# Fitting a minibinder to a DUF5753 protein

The starting design is a 74-residue minibinder that lays a three-stranded sheet against its target, a DUF5753 domain-containing protein from Actinomadura.

Target sequence: MGEMRGLGDRAERYVLKWRTRLGKETTTQHLDLLVAALLPGEWRFVKFYRSDVHPMPMPLLWISGAEDIGLVVTVLATPGGTWGYYEAQRGRHGYLFPCGNAAQAGMQIDRLLRDRINQRRPPIY

Starting binder: MKIKYIYGDGIEDKEEYKKLVEFAKKYALKKYGINIEDYDYILIPAKIDEDEYLAVLYNEKKKEALVTEYDKNQ

A model of the two together, with the target as the first chain:
Amino acid sequence: MGEMRGLGDRAERYVLKWRTRLGKETTTQHLDLLVAALLPGEWRFVKFYRSDVHPMPMPLLWISGAEDIGLVVTVLATPGGTWGYYEAQRGRHGYLFPCGNAAQAGMQIDRLLRDRINQRRPPIY
Amino acid sequence: MKIKYIYGDGIEDKEEYKKLVEFAKKYALKKYGINIEDYDYILIPAKIDEDEYLAVLYNEKKKEALVTEYDKNQ
Repeated sequence: MGEMRGLGDRAERYVLKWRTRLGKETTTQHLDLLVAALLPGEWRFVKFYRSDVHPMPMPLLWISGAEDIGLVVTVLATPGGTWGYYEAQRGRHGYLFPCGNAAQAGMQIDRLLRDRINQRRPPIY
Repeated sequence: MKIKYIYGDGIEDKEEYKKLVEFAKKYALKKYGINIEDYDYILIPAKIDEDEYLAVLYNEKKKEALVTEYDKNQ
């Protein structure tokens, strides 16, 4: 029972991996929508998408703020023909928010980044 | 001339940092013949799958990136 579910999970991950690799235009578009949603903030962006440098298996977006506190975001295929924003270094465990509403995803990522910055600053007396 | 890396919240876990640097150093030497300690790279890790990792080594001055990819099963 667990072994059959384990095999099915590996097959699903393989399919999702290939959807992601074949969907680089779509994943890049979702990342650029996220950038647009984050523009009102004070974030810096570096895009590792494709083509003008070494080939990328998947696009990466580096979002950073004050004191080098940041986040690296990618987009991975999710079941049902959908996509999700993920923290890249955590892989499938780094799910952040579904694609399709970049404004809401941007709000959530903005809050996450601001929380990280606040937790790194010493208290003010 | 040191490798720098990015964790999402600017984590300063030196043990995790050392592991990431050693992985990237070995991979870059094997695949590109480059000793990355001789340069100023930023290491940007990503996990493609349970057993497959991506590390981008970004040279900020040149605006150039090296892609390293590791499959744990190879």

The binder's Ile44, Ala46, Leu54, Val56 and Tyr58 cover a hydrophobic patch that includes the target's Phe48, Leu60 and Trp62. Its third strand follows the target's loop from His54 to Pro57.

All structures and binding outcomes here are computed, not measured. Each trial makes several replacements in the parent, the best design so far. Replaced residues always belong to the binder, and the partners they touch belong to the target.

## The binder's sheet

Trial 1 combines Ile3Val, Pro45Ala and Thr68Ser. Only Pro45, in the first strand, has a steady partner, Gln89. Do these replacements make the modelled association less stable?

Result: No, it is predicted to become more stable, and this variant becomes the parent. Ala45 only brushes Ala88 and Gln89, but the binder's Ile44 gains the target's Trp62, Leu54 gains Met56, and Glu69 hydrogen-bonds to His54. Removing proline may let the strand settle, though no replacement is tested alone.

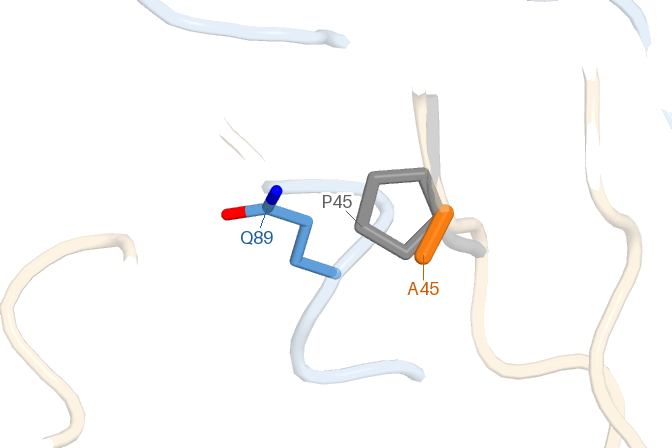
Pro45Ala beside the target's Gln89, with the old side chain gray, the new one orange and target residues blue. The close-ups each come from a single predicted structure, whose polar contacts are dashed; the text counts only contacts that most of the models share.

Trial 2 pairs Gly8Arg with Val56Arg. Gly8, in the N-terminal loop, grazes Gln89 and Arg120, while Val56, in the second strand, rests on Phe48. Does this variant enhance predicted binding?

Result: No, predicted binding falls sharply, and the parent stays. No reliable pose emerges. Burying a long, charged arginine against a phenylalanine in a hydrophobic patch is a likely problem.

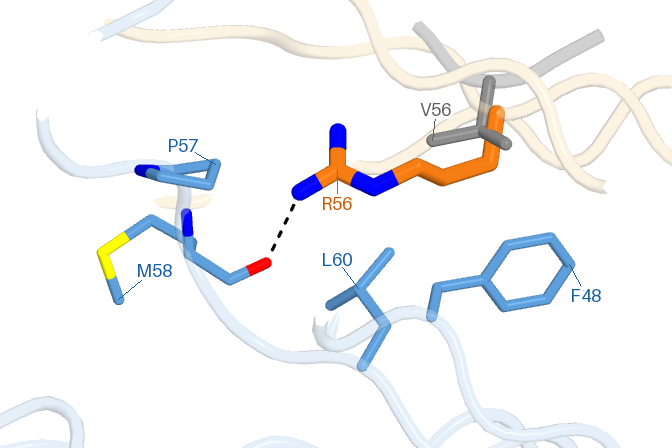
Val56Arg with the target's Phe48, Pro57, Met58 and Leu60.

Trial 3 makes Lys47Arg, Tyr53His and Leu54Pro. Lys47 lies against Arg90 and Gly91 and shares a backbone hydrogen bond with Ala88. Tyr53 skims Gln89, and Leu54 covers Met56, Pro57 and Leu60. Which way does predicted affinity shift?

Result: Steeply downward, so the variant is dropped. The complex cannot be modelled with confidence. Proline lacks a backbone NH and could disrupt the second strand while also removing leucine's packing.

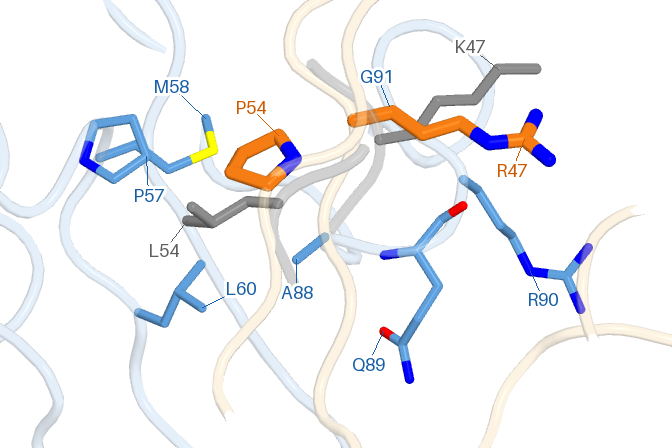
Lys47Arg and Leu54Pro near the target's Pro57, Leu60, Ala88 and Arg90.

Trial 4 brings Tyr5Ile, Ile48Glu and Glu69Tyr. Tyr5 grazes Gln89, Ile48 sits on Pro57 and Met58, and Glu69 hydrogen-bonds to His54. Would this be a stronger or weaker candidate?

Result: Much weaker, the prediction suggests, and the parent stands. Glu48 finds Lys17 and forms a salt bridge with Arg92, but Tyr69 has no steady partner. The pose shifts, taking the binder's Ile44 off the target's Phe48 and Trp62. New polar contacts apparently cannot repay the lost packing.

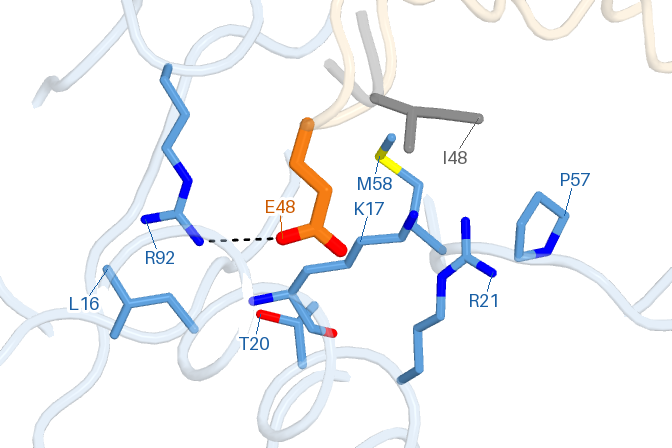
Ile48Glu among the target's Lys17, Pro57, Met58 and Arg92.

## Around the target's Trp62 and Leu60

Trial 5 joins Val21Leu and Ile42Thr. Val21, in the helix, has no lasting target contact, while Ile42, in the first strand, leans on Trp62. Does the modelled association become less stable?

Result: No, it is computed to be more stable, making this the parent. Thr42 still meets Trp62, and Leu21 remains away from the target. Threonine keeps the β-branching that suits strands, but the contacts do not explain the gain.

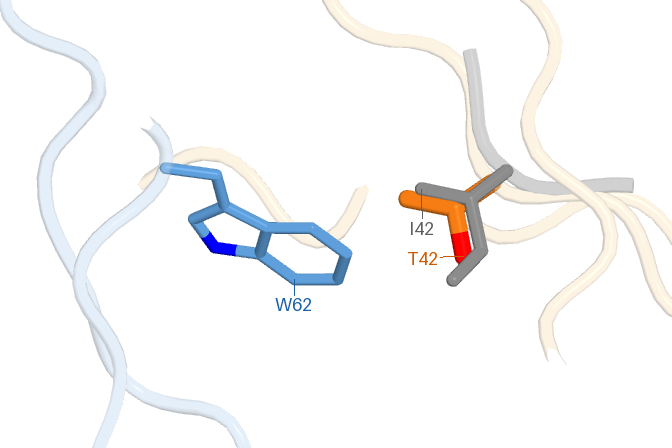
Ile42Thr against the target's Trp62.

Trial 6 makes Tyr5Ile, Ile6Val, Tyr27Glu and Ile36Val. Only Ile6 holds a steady contact, with Trp62. Is binding expected to be enhanced?

Result: Yes, predicted binding improves, and all four carry forward. Val6 keeps Trp62, while the binder's Ala45 loses a backbone hydrogen bond to the target's Gln89. The benefit may lie within the binder's own fold, as the contacts offer no clear reason.

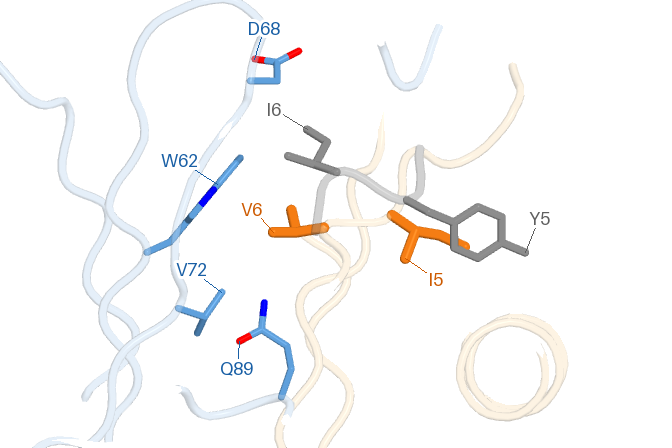
Ile6Val and Tyr5Ile near the target's Trp62, Asp68, Val72 and Gln89.

Trial 7 combines Val6Ile, Ile48Leu and Ala55Leu. Val6 touches Trp62, Ile48 covers Pro57 and Met58, and Ala55 has no steady partner. In which direction does predicted affinity move?

Result: Upward, and this becomes the parent. The restored Ile6 keeps Trp62 and adds a hydrogen bond to Gln89 involving the backbone, while Leu48 retains both partners. The binder's Lys4 gains a salt bridge to the target's Asp68, as Asp9 loses one to Arg116. A better-seated N-terminal loop may contribute.

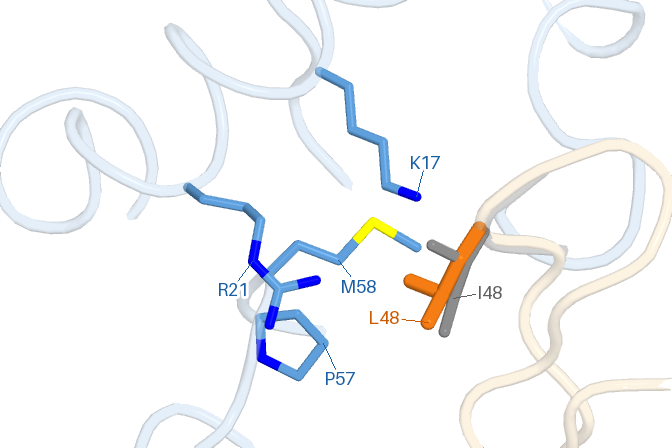
Ile48Leu beside the target's Lys17, Arg21, Pro57 and Met58.

Trial 8 makes Tyr7Ser, Thr42Leu, Ala46Phe and Glu69Tyr. Tyr7 brushes Glu87 and Gln89, Thr42 meets Trp62, Ala46 nestles against Leu60 and Ala88, and Glu69 bonds to His54. Is the candidate stronger or weaker?

Result: Far weaker in the prediction, so the parent stays. Phe46 reaches the same partners as alanine, but Tyr69 touches His54 without the hydrogen bond, and the binder's Val67 leaves the target's His54 and Met56. A bulky ring at position 46 may lever the sheet away.

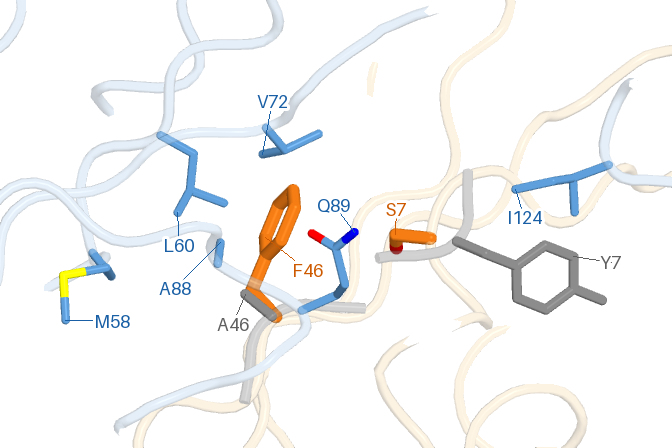
Ala46Phe and Tyr7Ser near the target's Leu60, Val72, Ala88 and Gln89.

## The His54 loop and the first strand

Trial 9 brings Ile6Leu, Tyr58Trp and Val67Gln. Ile6 contacts Trp62 and Gln89, Tyr58 spans Val46, Phe48 and Trp62, and Val67, in the third strand, rests on His54 and Met56. Does the modelled association lose stability?

Result: Yes, it is predicted to be less stable and is set aside. Leu6 and Trp58 keep their partners, but Gln67 holds only Met56, and the binder's Glu69 loses its hydrogen bond to the target's His54. A longer, polar side chain may suit this loop less than valine.

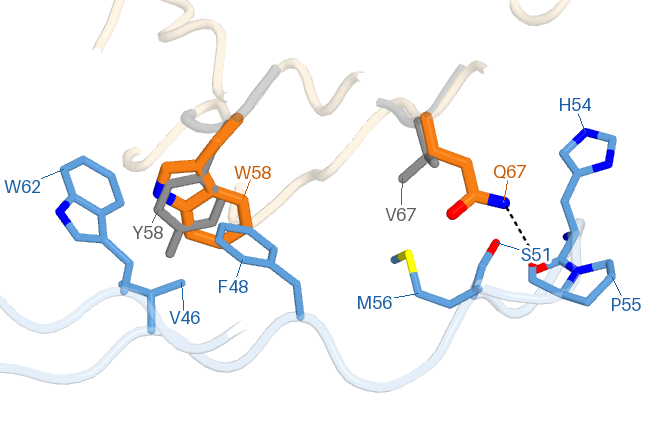
Tyr58Trp and Val67Gln with the target's Val46, Phe48, His54, Met56 and Trp62.

Trial 10 combines Lys4Pro, Gly8Glu, Asp49Asn and Glu69Gln. Lys4 and Asp49 form salt bridges with Asp68 and Lys17, respectively. Gly8 skims Glu87 and Gln89, and Glu69 bonds to His54. Does the variant enhance computed binding?

Result: No, predicted binding is reduced, and the parent remains. Glu8 pairs with Arg120, but both old salt bridges vanish, Gln69 only grazes Pro57, and the binder's Ile6 leaves the target's Trp62. Removing charges from established pairs probably costs more than the new pair returns.

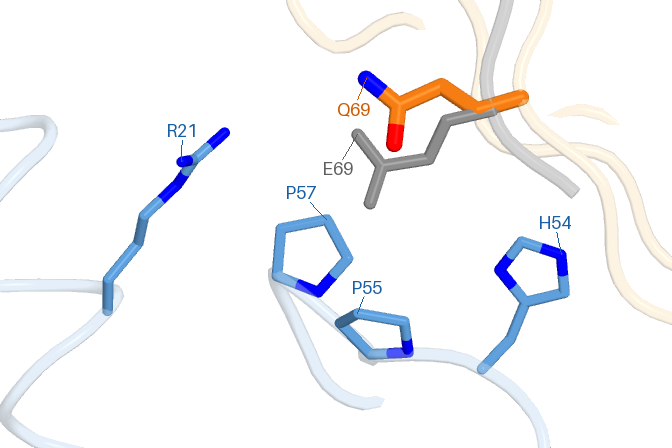
Glu69Gln near the target's Arg21, His54, Pro55 and Pro57.

Trial 11 makes Lys14Leu, Leu48Ile, Ser68Ile and Glu69Gln. Lys14 has no steady partner, Leu48 covers Pro57 and Met58, Ser68 brushes His54, and Glu69 bonds to it. Which way does predicted affinity go?

Result: Sharply downward, leaving the parent in place. Ile48 keeps its partners and Leu14 reaches Ile124, but Gln69 lacks the His54 hydrogen bond and the binder's Leu54 slips off the target's Leu60. Isoleucine served at position 48 in earlier parents, so it seems unlikely to explain the whole drop.

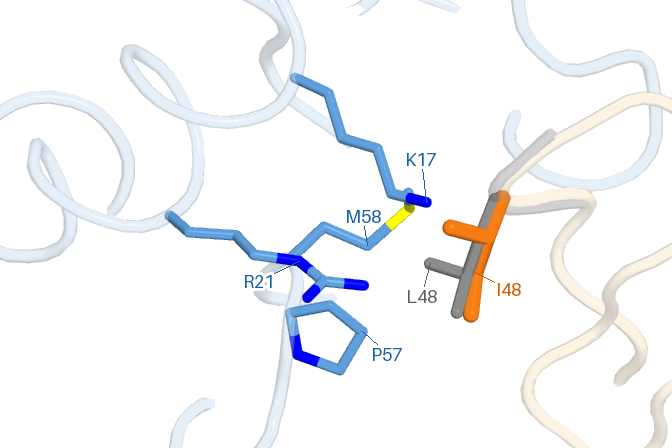
Leu48Ile beside the target's Lys17, Arg21, Pro57 and Met58.

Trial 12 joins Ala46Ile, Lys47Asn, Glu52Ser and Val56Ala. Ala46 meets Leu60 and Ala88, Lys47 contacts Ala88, Arg90 and Gly91, Glu52 pairs with Lys17, and Val56 rests on Phe48. Would it be a stronger or weaker candidate?

Result: Much weaker, by prediction, and it is discarded. Ile46 keeps its partners, but Asn47 loses Gly91, and Ser52 and Ala56 lose steady contact altogether. The binder's Leu54 again leaves the target's Leu60. Enlarging position 46 while shrinking position 56 plausibly spoils the sheet's fit.

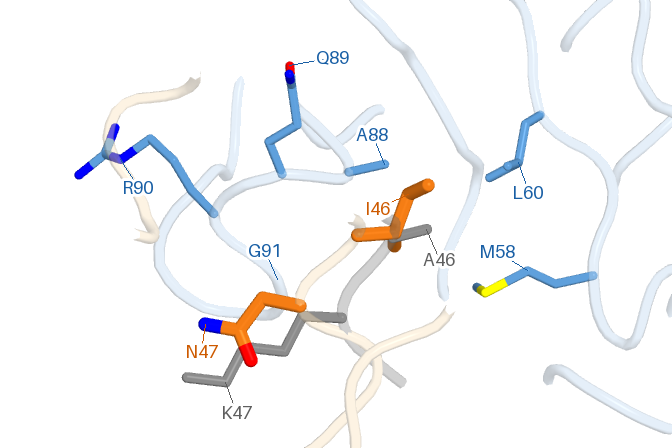
Lys47Asn and Ala46Ile near the target's Leu60, Ala88, Arg90 and Gly91.

Trial 13 makes Ala45Phe, Lys47Arg, Ser68Ala and Glu69Ser. Ala45 grazes Gln89, Lys47 contacts Ala88, Arg90 and Gly91, Ser68 skims His54, and Glu69 bonds to it. Is the modelled association less stable?

Result: Yes, it is predicted to be far less stable, so the parent stays. Phe45 presses on Gln89, and Ser69 still hydrogen-bonds to His54. Arg47 keeps the backbone bond to Ala88 but loses Arg90 and Gly91, and the binder's Leu54 leaves the target's Leu60. Extra bulk on the first strand may unseat the sheet.

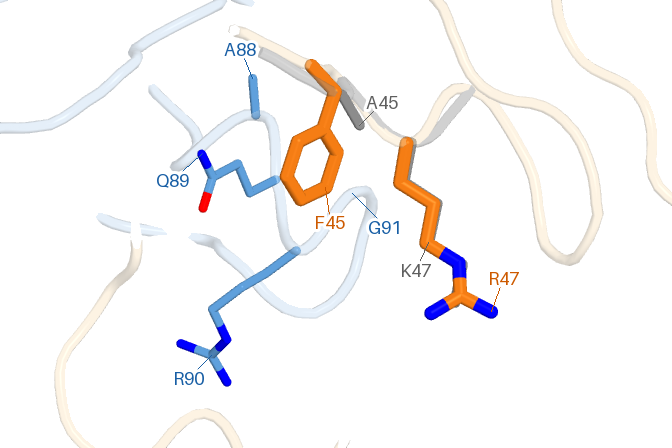
Lys47Arg and Ala45Phe along the target's Ala88, Gln89, Arg90 and Gly91.

## The N-terminal loop and the aromatic patch

Trial 14 pairs Tyr7Asp with Tyr58Glu. Tyr7 lightly touches Glu87 and Gln89, while Tyr58 covers Val46, Phe48 and Trp62. Is binding expected to be enhanced?

Result: No, predicted binding drops greatly, and the variant is not kept. Asp7 only brushes Arg116, and Glu58 retains Phe48 alone. A carboxylate is probably a poor substitute for a broad ring on this nonpolar surface.

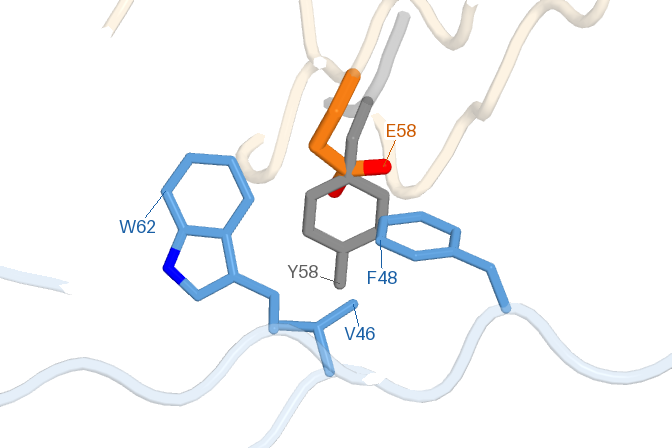
Tyr58Glu facing the target's Val46, Phe48 and Trp62.

Trial 15 combines Gly8Leu, Tyr17Leu and Ala45Thr. All three old residues graze Gln89, and Gly8 also skims Glu87. In which direction does predicted affinity shift?

Result: Downward, so the parent holds. Leu8 drifts toward Gly70, Leu71 and Arg116, Leu17 loses contact, and Thr45 adds little. The binder's Asp9 loses its hydrogen bond to the target's Glu87. The loop may need glycine's flexibility.

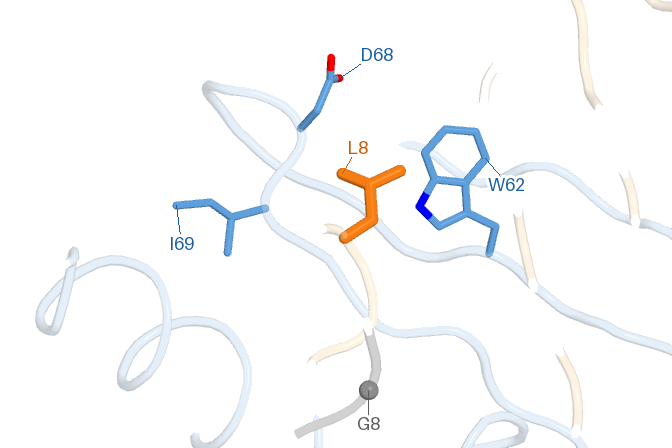
Gly8Leu near the target's Trp62, Asp68 and Ile69, with the old binder laid onto the new pose.

Trial 16 makes Asp9Glu, Glu12Leu, Lys31Arg and Glu52Ile. Asp9 and Lys31 hydrogen-bond to Glu87 and His54, respectively, Glu12 has no steady partner, and Glu52 pairs with Lys17. Is this candidate stronger or weaker?

Result: Weaker, the prediction indicates, and it is dropped. Glu9 forms salt bridges with Arg116 and Arg121, but Ile52 loses Lys17, and both Arg31 and the binder's Glu69 lose their hydrogen bonds to the target's His54. Those losses may outweigh the new pairs.

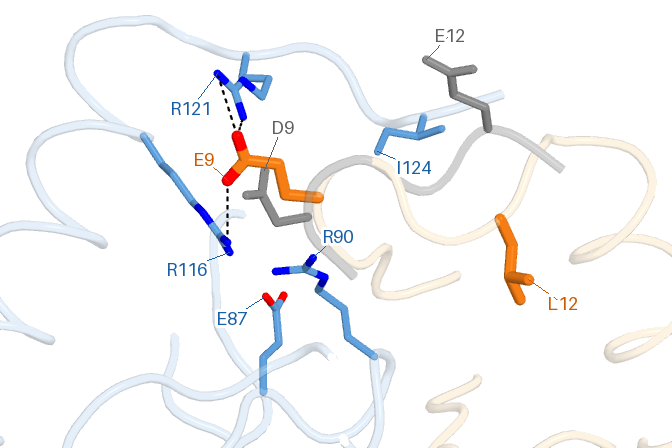
Asp9Glu and Glu12Leu near the target's Glu87, Arg90, Arg116, Arg121 and Ile124.

## The whole interface

The best design comes from trial 7. It has a confidently modelled interface and is predicted to bind far better than the start. It carries Ile3Val, Tyr5Ile, Val21Leu, Tyr27Glu, Ile36Val, Ile42Thr, Pro45Ala, Ile48Leu, Ala55Leu and Thr68Ser.

Final binder: MKVKIIYGDGIEDKEEYKKLLEFAKKEALKKYGINVEDYDYTLIAAKLDEDEYLLVLYNEKKKEALVSEYDKNQ

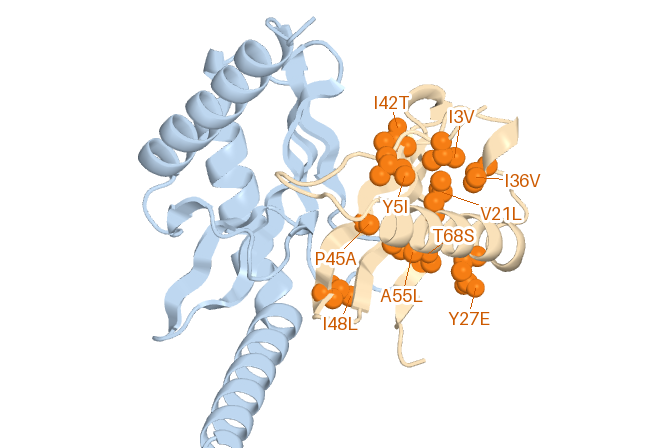
The final complex, with the target pale blue, the binder pale orange and side chains that differ from the start as orange spheres.

## What this target wants

Because replacements came in groups, each preference is an inference. The predictions favor a close-fitting, mostly nonpolar sheet. The binder's Ile44, Val56 and aromatic Tyr58 cover the target's Phe48, with Ile6 and Thr42 joining in around Trp62. Small Ala46 and aliphatic Leu54 meet the target's Leu60, while Leu48 and Val67 follow its loop from His54 to Met58.

Around the rim, the predictions favor the binder's Lys4 opposite the target's Asp68, acidic residues at 49 and 52 opposite Lys17, Lys47 alongside Ala88 to Gly91, and Glu69 at His54.

They disfavor charge at binder positions 48, 56 and 58, proline in the second strand, added bulk at 45 and 46, and replacing Gly8. Above all, they discourage trading central packing for new salt bridges.